Reading mutations in an antibody Fv modelled against bacterial acylphosphatase

A loop tryptophan, with an arginine directly before it, is the most distinctive residue of this site on bacterial acylphosphatase. The binder is an antibody Fv. Every structure and effect described here is a computed prediction, unconfirmed by experiment.

Target: MRQSAGQPADAAGGGGAAGRSRTVRAVVSGRVQGVGFRYFCQQEASALGLVGSVSNLDDGTVEVLAQGPSDDVSRLIAWLYRGPRWAEVDDVLVEERAPGCLSGTTFEVAR

Starting Fv: VH: QVQLVQSGAEVKKPGSSVKVSCKASGYSSTLRGVSWVRQAPGQGLEWIGGINTRKDETNYNAKFQGRVTITVDKSTTTAYMELSSLRSEDTAVYFCARNGSKDGKFAMDVWGQGTTVTVSS VL: DIQMTQSPSSLSASVGDRVTITCKASQSVINFLAWYQQKPGKAPKFLIYAESNLDSGVPDRFSGSGSGTDFTLTISSLQPEDFATYFCQQAFYDVDTFGQGTKLEIK

Numbering is sequential along each chain and follows no antibody scheme. Binder residues are marked heavy or light, and all others belong to the target. At the start, CDR-H3 and CDR-L3 meet Trp86, the light chain covers helix residues Tyr39 and Phe40, and salt bridges reach Arg85, Glu88 and Asp90. Each trial is made from, and compared with, the template, meaning the best design so far.

Introduce light p.Ile30Leu + p.Glu51Ala and what you get is a predicted improvement in binding. In CDR-L1, light Ile30 rests against Tyr39, whereas the leucine only grazes it. Light position 51, in CDR-L2, has no lasting target contact before or after. The contacts do not explain the gain. Both mutations enter the template.

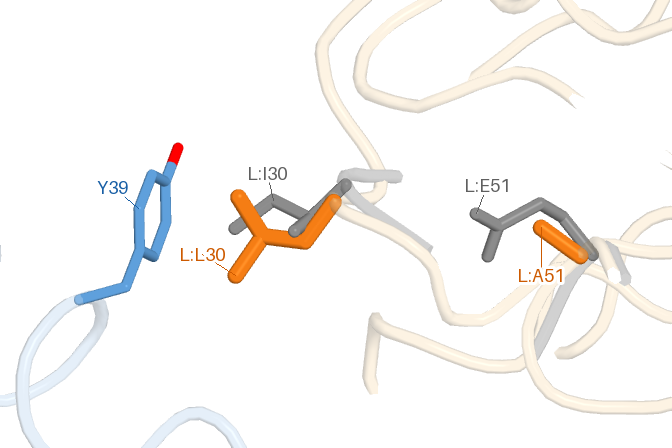
Light p.Ile30Leu + p.Glu51Ala with target Tyr39, showing old side chains in gray, new ones in orange and target residues in blue. Here and below, any dashes link polar atoms that lie close in one sampled model; some don't hold up in repeat predictions, and the text doesn't count them.

The predicted annotation for heavy p.Arg54Gly + p.Phe106Thr is affinity-reducing. Glycine gives up the CDR-H2 arginine's packing and salt bridge with Glu88. In CDR-H3, threonine still touches Trp86 but lacks the phenylalanine's reach to Val35. Hydrogen bonds from heavy Lys55 to Ala87 and light Ala91 to Trp86 also disappear. Either mutation could be responsible, and neither is kept.

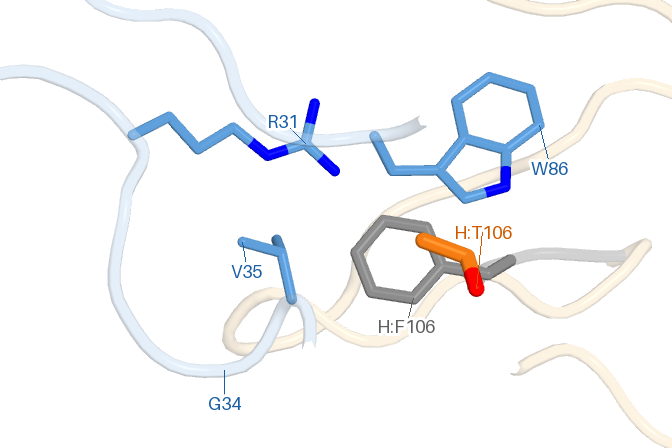
Heavy p.Phe106Thr with target Arg31, Gly34, Val35 and Trp86.

Once heavy p.Lys55Arg is introduced, the modelled interaction weakens. Both side chains hydrogen-bond from CDR-H2 to the backbone of Arg82, Pro84 and Ala87. The new arginine also presses against Arg82, bringing positive charges together, so repulsion is a plausible cause. The template keeps its lysine.

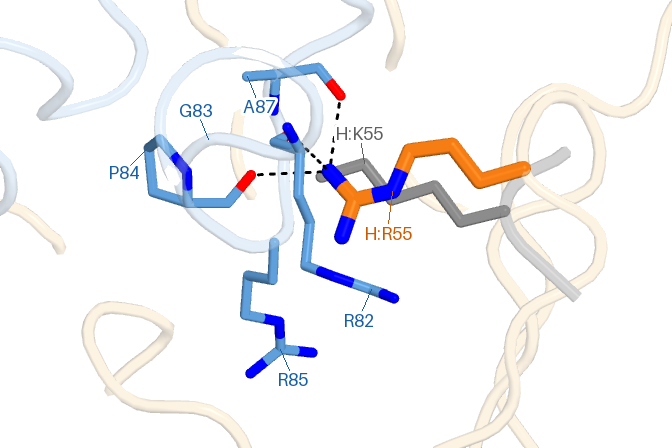
Heavy p.Lys55Arg with target Arg82, Pro84 and Ala87.

The way I see it, light p.Phe92Tyr is a loss for predicted binding. The CDR-L3 phenylalanine lies against Tyr39 and Phe40, while tyrosine retains only Phe40. Light Tyr93 also loses Phe40, and heavy Asn52 loses its hydrogen bond to the Arg85 backbone. The added hydroxyl may fit poorly against this aromatic patch, and the mutation is dropped.

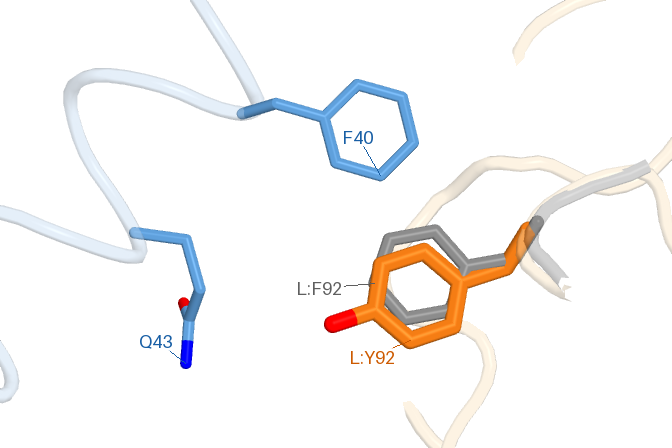
Light p.Phe92Tyr with target Phe40 and Gln43, the old binder overlaid on the new pose.

Assessed for binding, the light p.Phe32Ser variant is predicted to bind far less strongly than the template. The CDR-L1 phenylalanine spans Val35 and Trp86, and with serine the Fv cannot be placed reliably. A small polar side chain presumably cannot replace that hydrophobic cover. The phenylalanine stays.

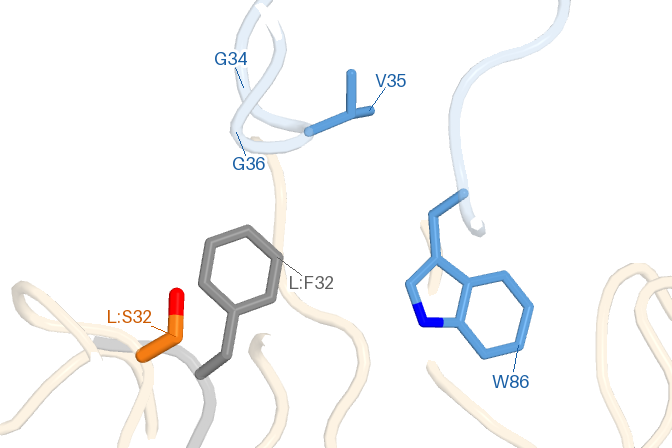
Light p.Phe32Ser with target Gly34, Val35, Gly36 and Trp86.

Introduce light p.Ala91Tyr and computed binding improves. The CDR-L3 alanine makes backbone hydrogen bonds to Arg85 and Trp86, and tyrosine keeps only the latter. Its larger ring might fill space beside the target loop, but no new contact accounts for the result. The tyrosine joins the template.

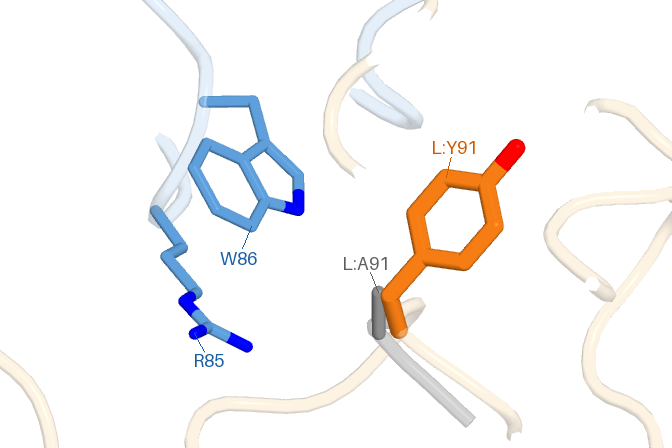
Light p.Ala91Tyr with target Arg85 and Trp86.

For light p.Tyr93Phe + p.Asp96Lys, the prediction reads strongly affinity-reducing. In CDR-L3, light Tyr93 hydrogen-bonds to Tyr39, leans on Phe40 and makes a backbone hydrogen bond to Arg85, while light Asp96 forms a salt bridge with Arg85. The variant has no dependable placement. Removing the hydroxyl, setting a positive charge opposite Arg85, or both could be the cause. The template is unchanged.

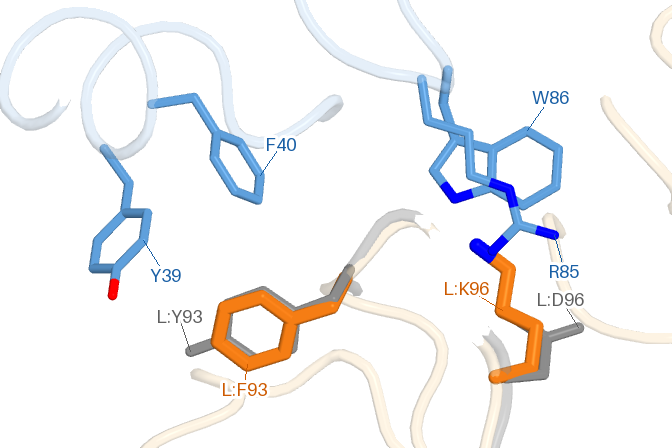
Light p.Tyr93Phe + p.Asp96Lys with target Tyr39, Phe40, Arg85 and Trp86, the variant overlaid on the earlier design's pose.

Once heavy p.Ser101Tyr + light p.Phe92Leu is introduced, the predicted interaction strengthens. In CDR-H3, tyrosine preserves the serine's backbone hydrogen bond to Arg31 and adds packing against it. Leucine, nonpolar like the ring it replaces, still covers Tyr39 and Phe40. Nearby, light Leu30 settles onto Tyr39 and light Phe32 onto Gly36. The contributions cannot be separated here, and both mutations are carried forward.

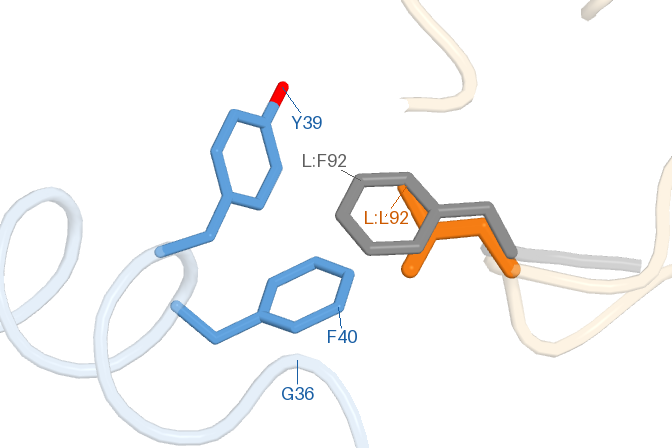
Light p.Phe92Leu with target Gly36, Tyr39 and Phe40.

As I read it, heavy p.Tyr101Arg is a non-event for predicted binding. The tyrosine's hydrogen bond and packing with Arg31 vanish, and the new arginine finds no stable partner. This suggests that those contacts contribute little. With nothing gained, the template retains tyrosine.

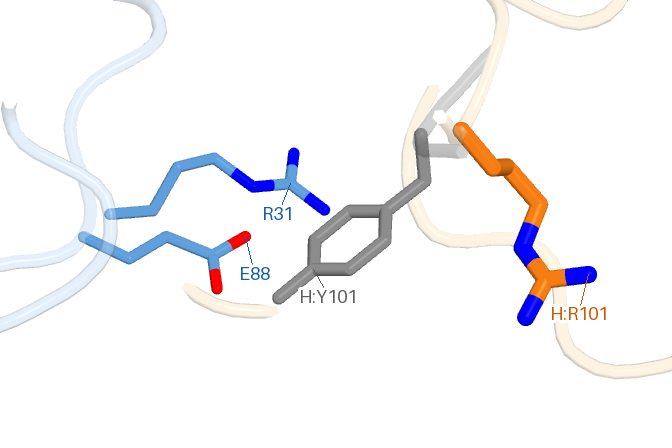
Heavy p.Tyr101Arg with target Arg31 and Glu88.

When light p.Asp94Leu is assessed, the variant is expected to bind about as strongly as the template. The CDR-L3 aspartate only brushes Arg85, whereas leucine lies against it. The closer contact apparently brings no net benefit, and the mutation is set aside.

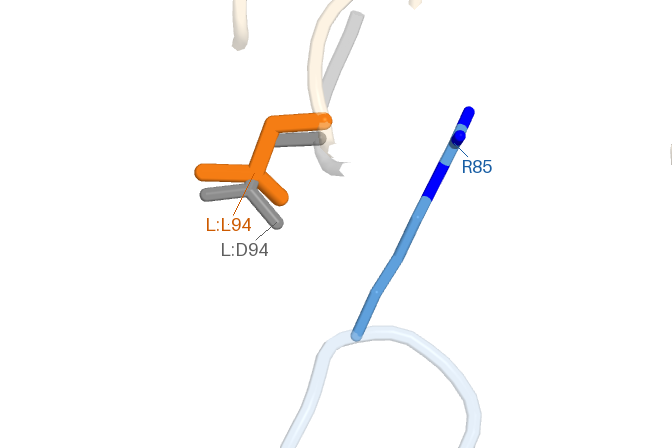
Light p.Asp94Leu with target Arg85.

Introduce heavy p.Asn99Glu + p.Tyr101Phe + p.Phe106Pro and you get better predicted binding. Glutamate keeps the asparagine's contact with Trp86 and adds a salt bridge to Arg85. Heavy Phe101 loses the backbone hydrogen bond to Arg31 but touches both Arg31 and Trp86. Proline stays on Trp86 while giving up Val35. Light Tyr91 also gains packing on Trp86 and a backbone hydrogen bond to Arg85. Charge pairing and a closer enclosure of the tryptophan may both help, and these CDR-H3 mutations enter the template together.

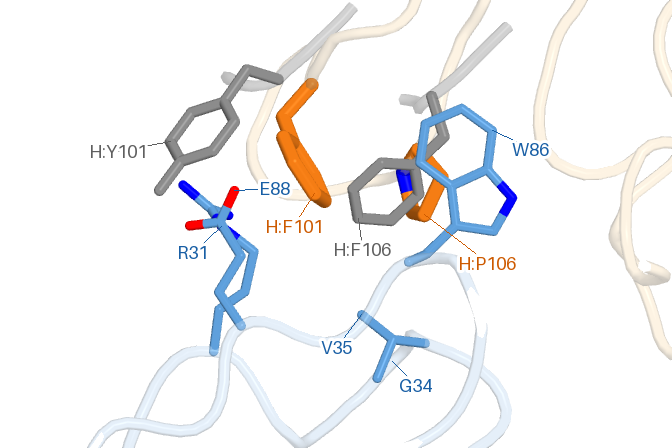
Heavy p.Tyr101Phe + p.Phe106Pro with target Arg31, Val35, Trp86 and Glu88.

The computed annotation for heavy p.Glu99Asn + light p.Asp94Glu is sharply affinity-reducing. Asparagine still meets Trp86 but cannot form the salt bridge to Arg85. Light Glu94 makes a backbone hydrogen bond to Arg85, which the aspartate hardly reaches. Meanwhile, light Tyr91 loses its backbone hydrogen bonds and light Phe32 leaves Trp86. The missing salt bridge is a likely cause, though it is not tested alone. Neither mutation is kept.

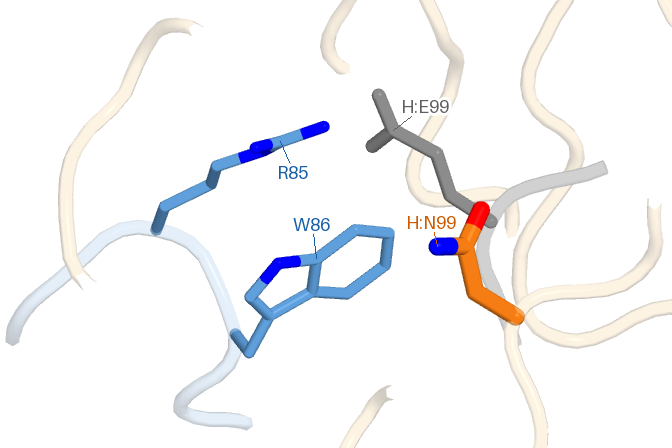
Heavy p.Glu99Asn with target Arg85 and Trp86.

Once heavy p.Gly104Ser + p.Pro106His is in place, the modelled interaction weakens greatly. Serine loses the glycine's faint contact with Arg31, while histidine, like proline, sits against Trp86. Heavy Phe101 comes off Trp86, and light Tyr91 loses its backbone hydrogen bond to Arg85. Glycine and proline both have unusual backbone preferences, so replacing them may reshape CDR-H3. The template keeps both.

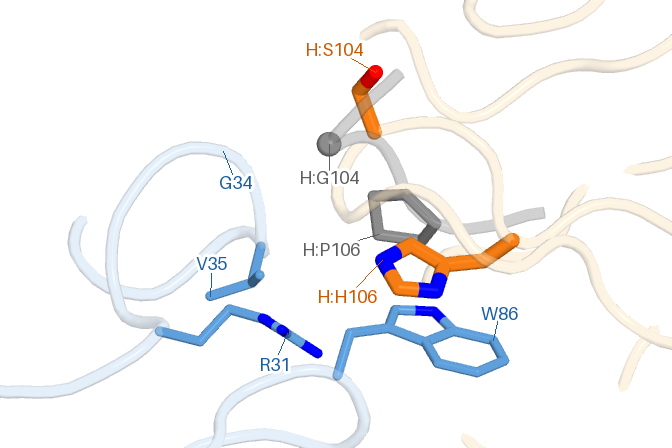
Heavy p.Gly104Ser + p.Pro106His with target Arg31, Gly34, Val35 and Trp86.

To my eye, heavy p.Phe101Leu + light p.Tyr91Arg is a loss for computed binding. Leucine holds Arg31 but not Trp86. Light Arg91 preserves the tyrosine's contacts with Trp86, yet loses the backbone hydrogen bond to Arg85 and puts a like charge beside it. CDR-H2 also loses polar links to Arg82, Arg85 and Asp90. Repulsion and thinner cover over Trp86 are both plausible causes, and the template stands.

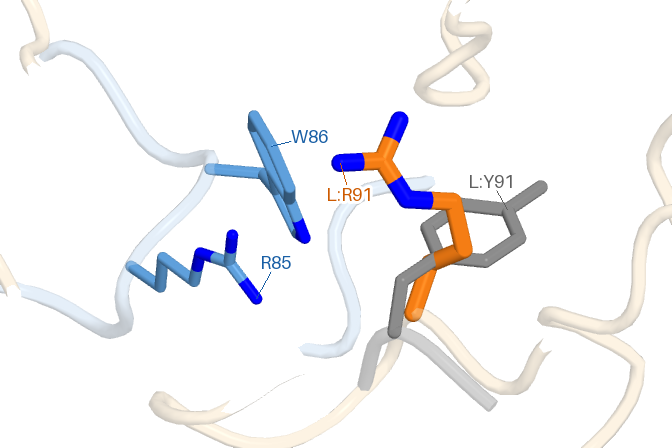
Light p.Tyr91Arg with target Arg85 and Trp86.

On assessment, the heavy p.Glu99Ile + light p.Tyr93Lys variant is predicted to bind much less strongly than the template. Isoleucine touches Trp86 but forfeits the salt bridge to Arg85. Lysine maintains the tyrosine's hydrogen bonds without its packing against Tyr39 and Phe40. As in the earlier replacement of heavy Glu99, light Tyr91 loses its backbone hydrogen bonds and light Phe32 slips from Trp86, hinting that the glutamate helps seat the target loop. Both mutations are discarded.

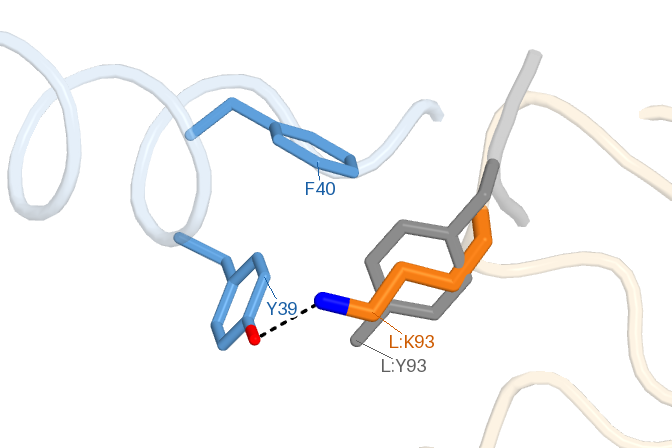
Light p.Tyr93Lys with target Tyr39 and Phe40.

Introduce heavy p.Ala107Val + light p.Asp94Glu and there is essentially no shift in predicted binding. In CDR-H3, alanine and valine alike only skim Trp86. Light Glu94 rests on Arg85 and pairs with Arg82, but heavy Arg54 loses its salt bridge to Asp90 and heavy Lys55 its hydrogen bond to Arg82. These changes may cancel, and the template remains. Tolerance of light Glu94 here points toward heavy p.Glu99Asn as the costly mutation in their shared trial.

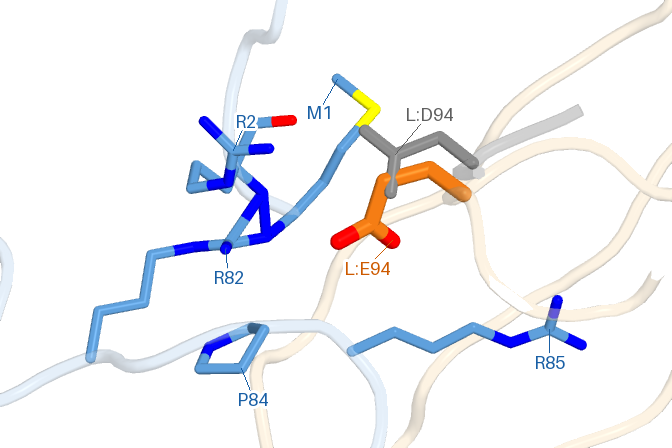
Light p.Asp94Glu with target Arg82, Pro84 and Arg85, the old binder overlaid on the new pose.

For light p.Leu30Phe, the predicted annotation is affinity-reducing. Either side chain contacts Tyr39, but with phenylalanine present, light Leu92 and light Tyr93 no longer pack against that ring. The bulkier residue seems to disturb the fit of its neighbours, so leucine stays.

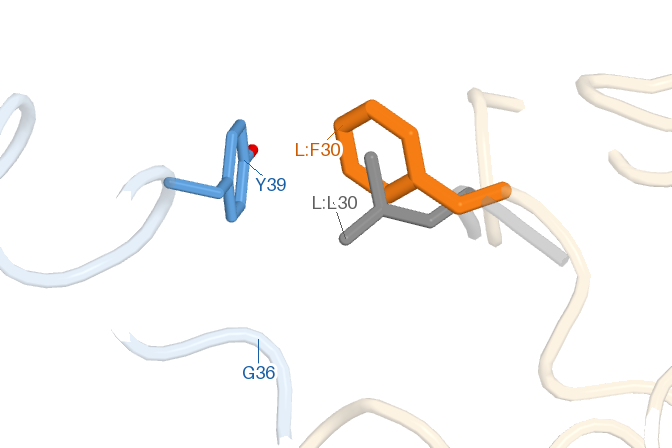
Light p.Leu30Phe with target Gly36 and Tyr39.

The best design overall carries heavy p.Asn99Glu + p.Ser101Phe + p.Phe106Pro and light p.Ile30Leu + p.Glu51Ala + p.Ala91Tyr + p.Phe92Leu. It ranks far above the start in predicted binding, and its interface is modelled with confidence.

Final Fv: VH: QVQLVQSGAEVKKPGSSVKVSCKASGYSSTLRGVSWVRQAPGQGLEWIGGINTRKDETNYNAKFQGRVTITVDKSTTTAYMELSSLRSEDTAVYFCAREGFKDGKPAMDVWGQGTTVTVSS VL: DIQMTQSPSSLSASVGDRVTITCKASQSVLNFLAWYQQKPGKAPKFLIYAASNLDSGVPDRFSGSGSGTDFTLTISSLQPEDFATYFCQQYLYDVDTFGQGTKLEIK

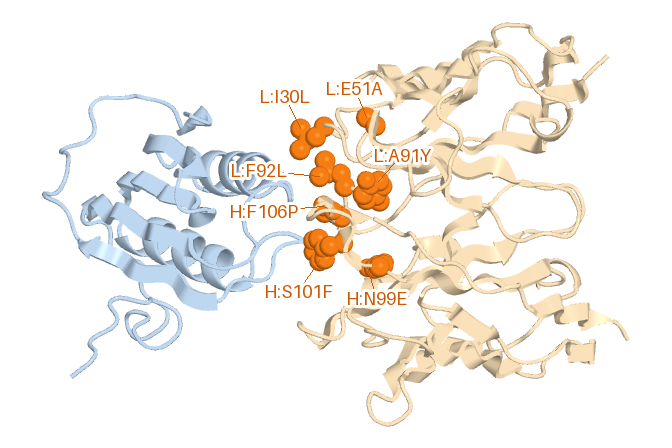
The whole final complex, with the target pale blue, the binder pale orange and side chains that differ from the start as orange spheres.

Against this target, the predictions favor a hydrophobic enclosure for Trp86, built from light Phe32, light Tyr91, heavy Phe101 and heavy Pro106. Single mutations support the light-chain aromatics, while the heavy-chain pair succeeds as part of a group. Beside Arg85, they favor acids at heavy 99 and light 96, although that evidence also comes from combined mutations. Tyr39 and Phe40 are best served by leucines at light 30 and 92 and tyrosine at light 93. In CDR-H2, the preferred residues are lysine at heavy 55, for the target's loop backbone, and arginine at heavy 54, facing Glu88 and Asp90.

The predictions disfavor new positive charge near Arg85, arginine at heavy 55, serine at light 32, phenylalanine at light 30, tyrosine at light 92, and serine with histidine at heavy 104 and 106. Above all, they favor side chains that fit without costing their neighbours existing contacts.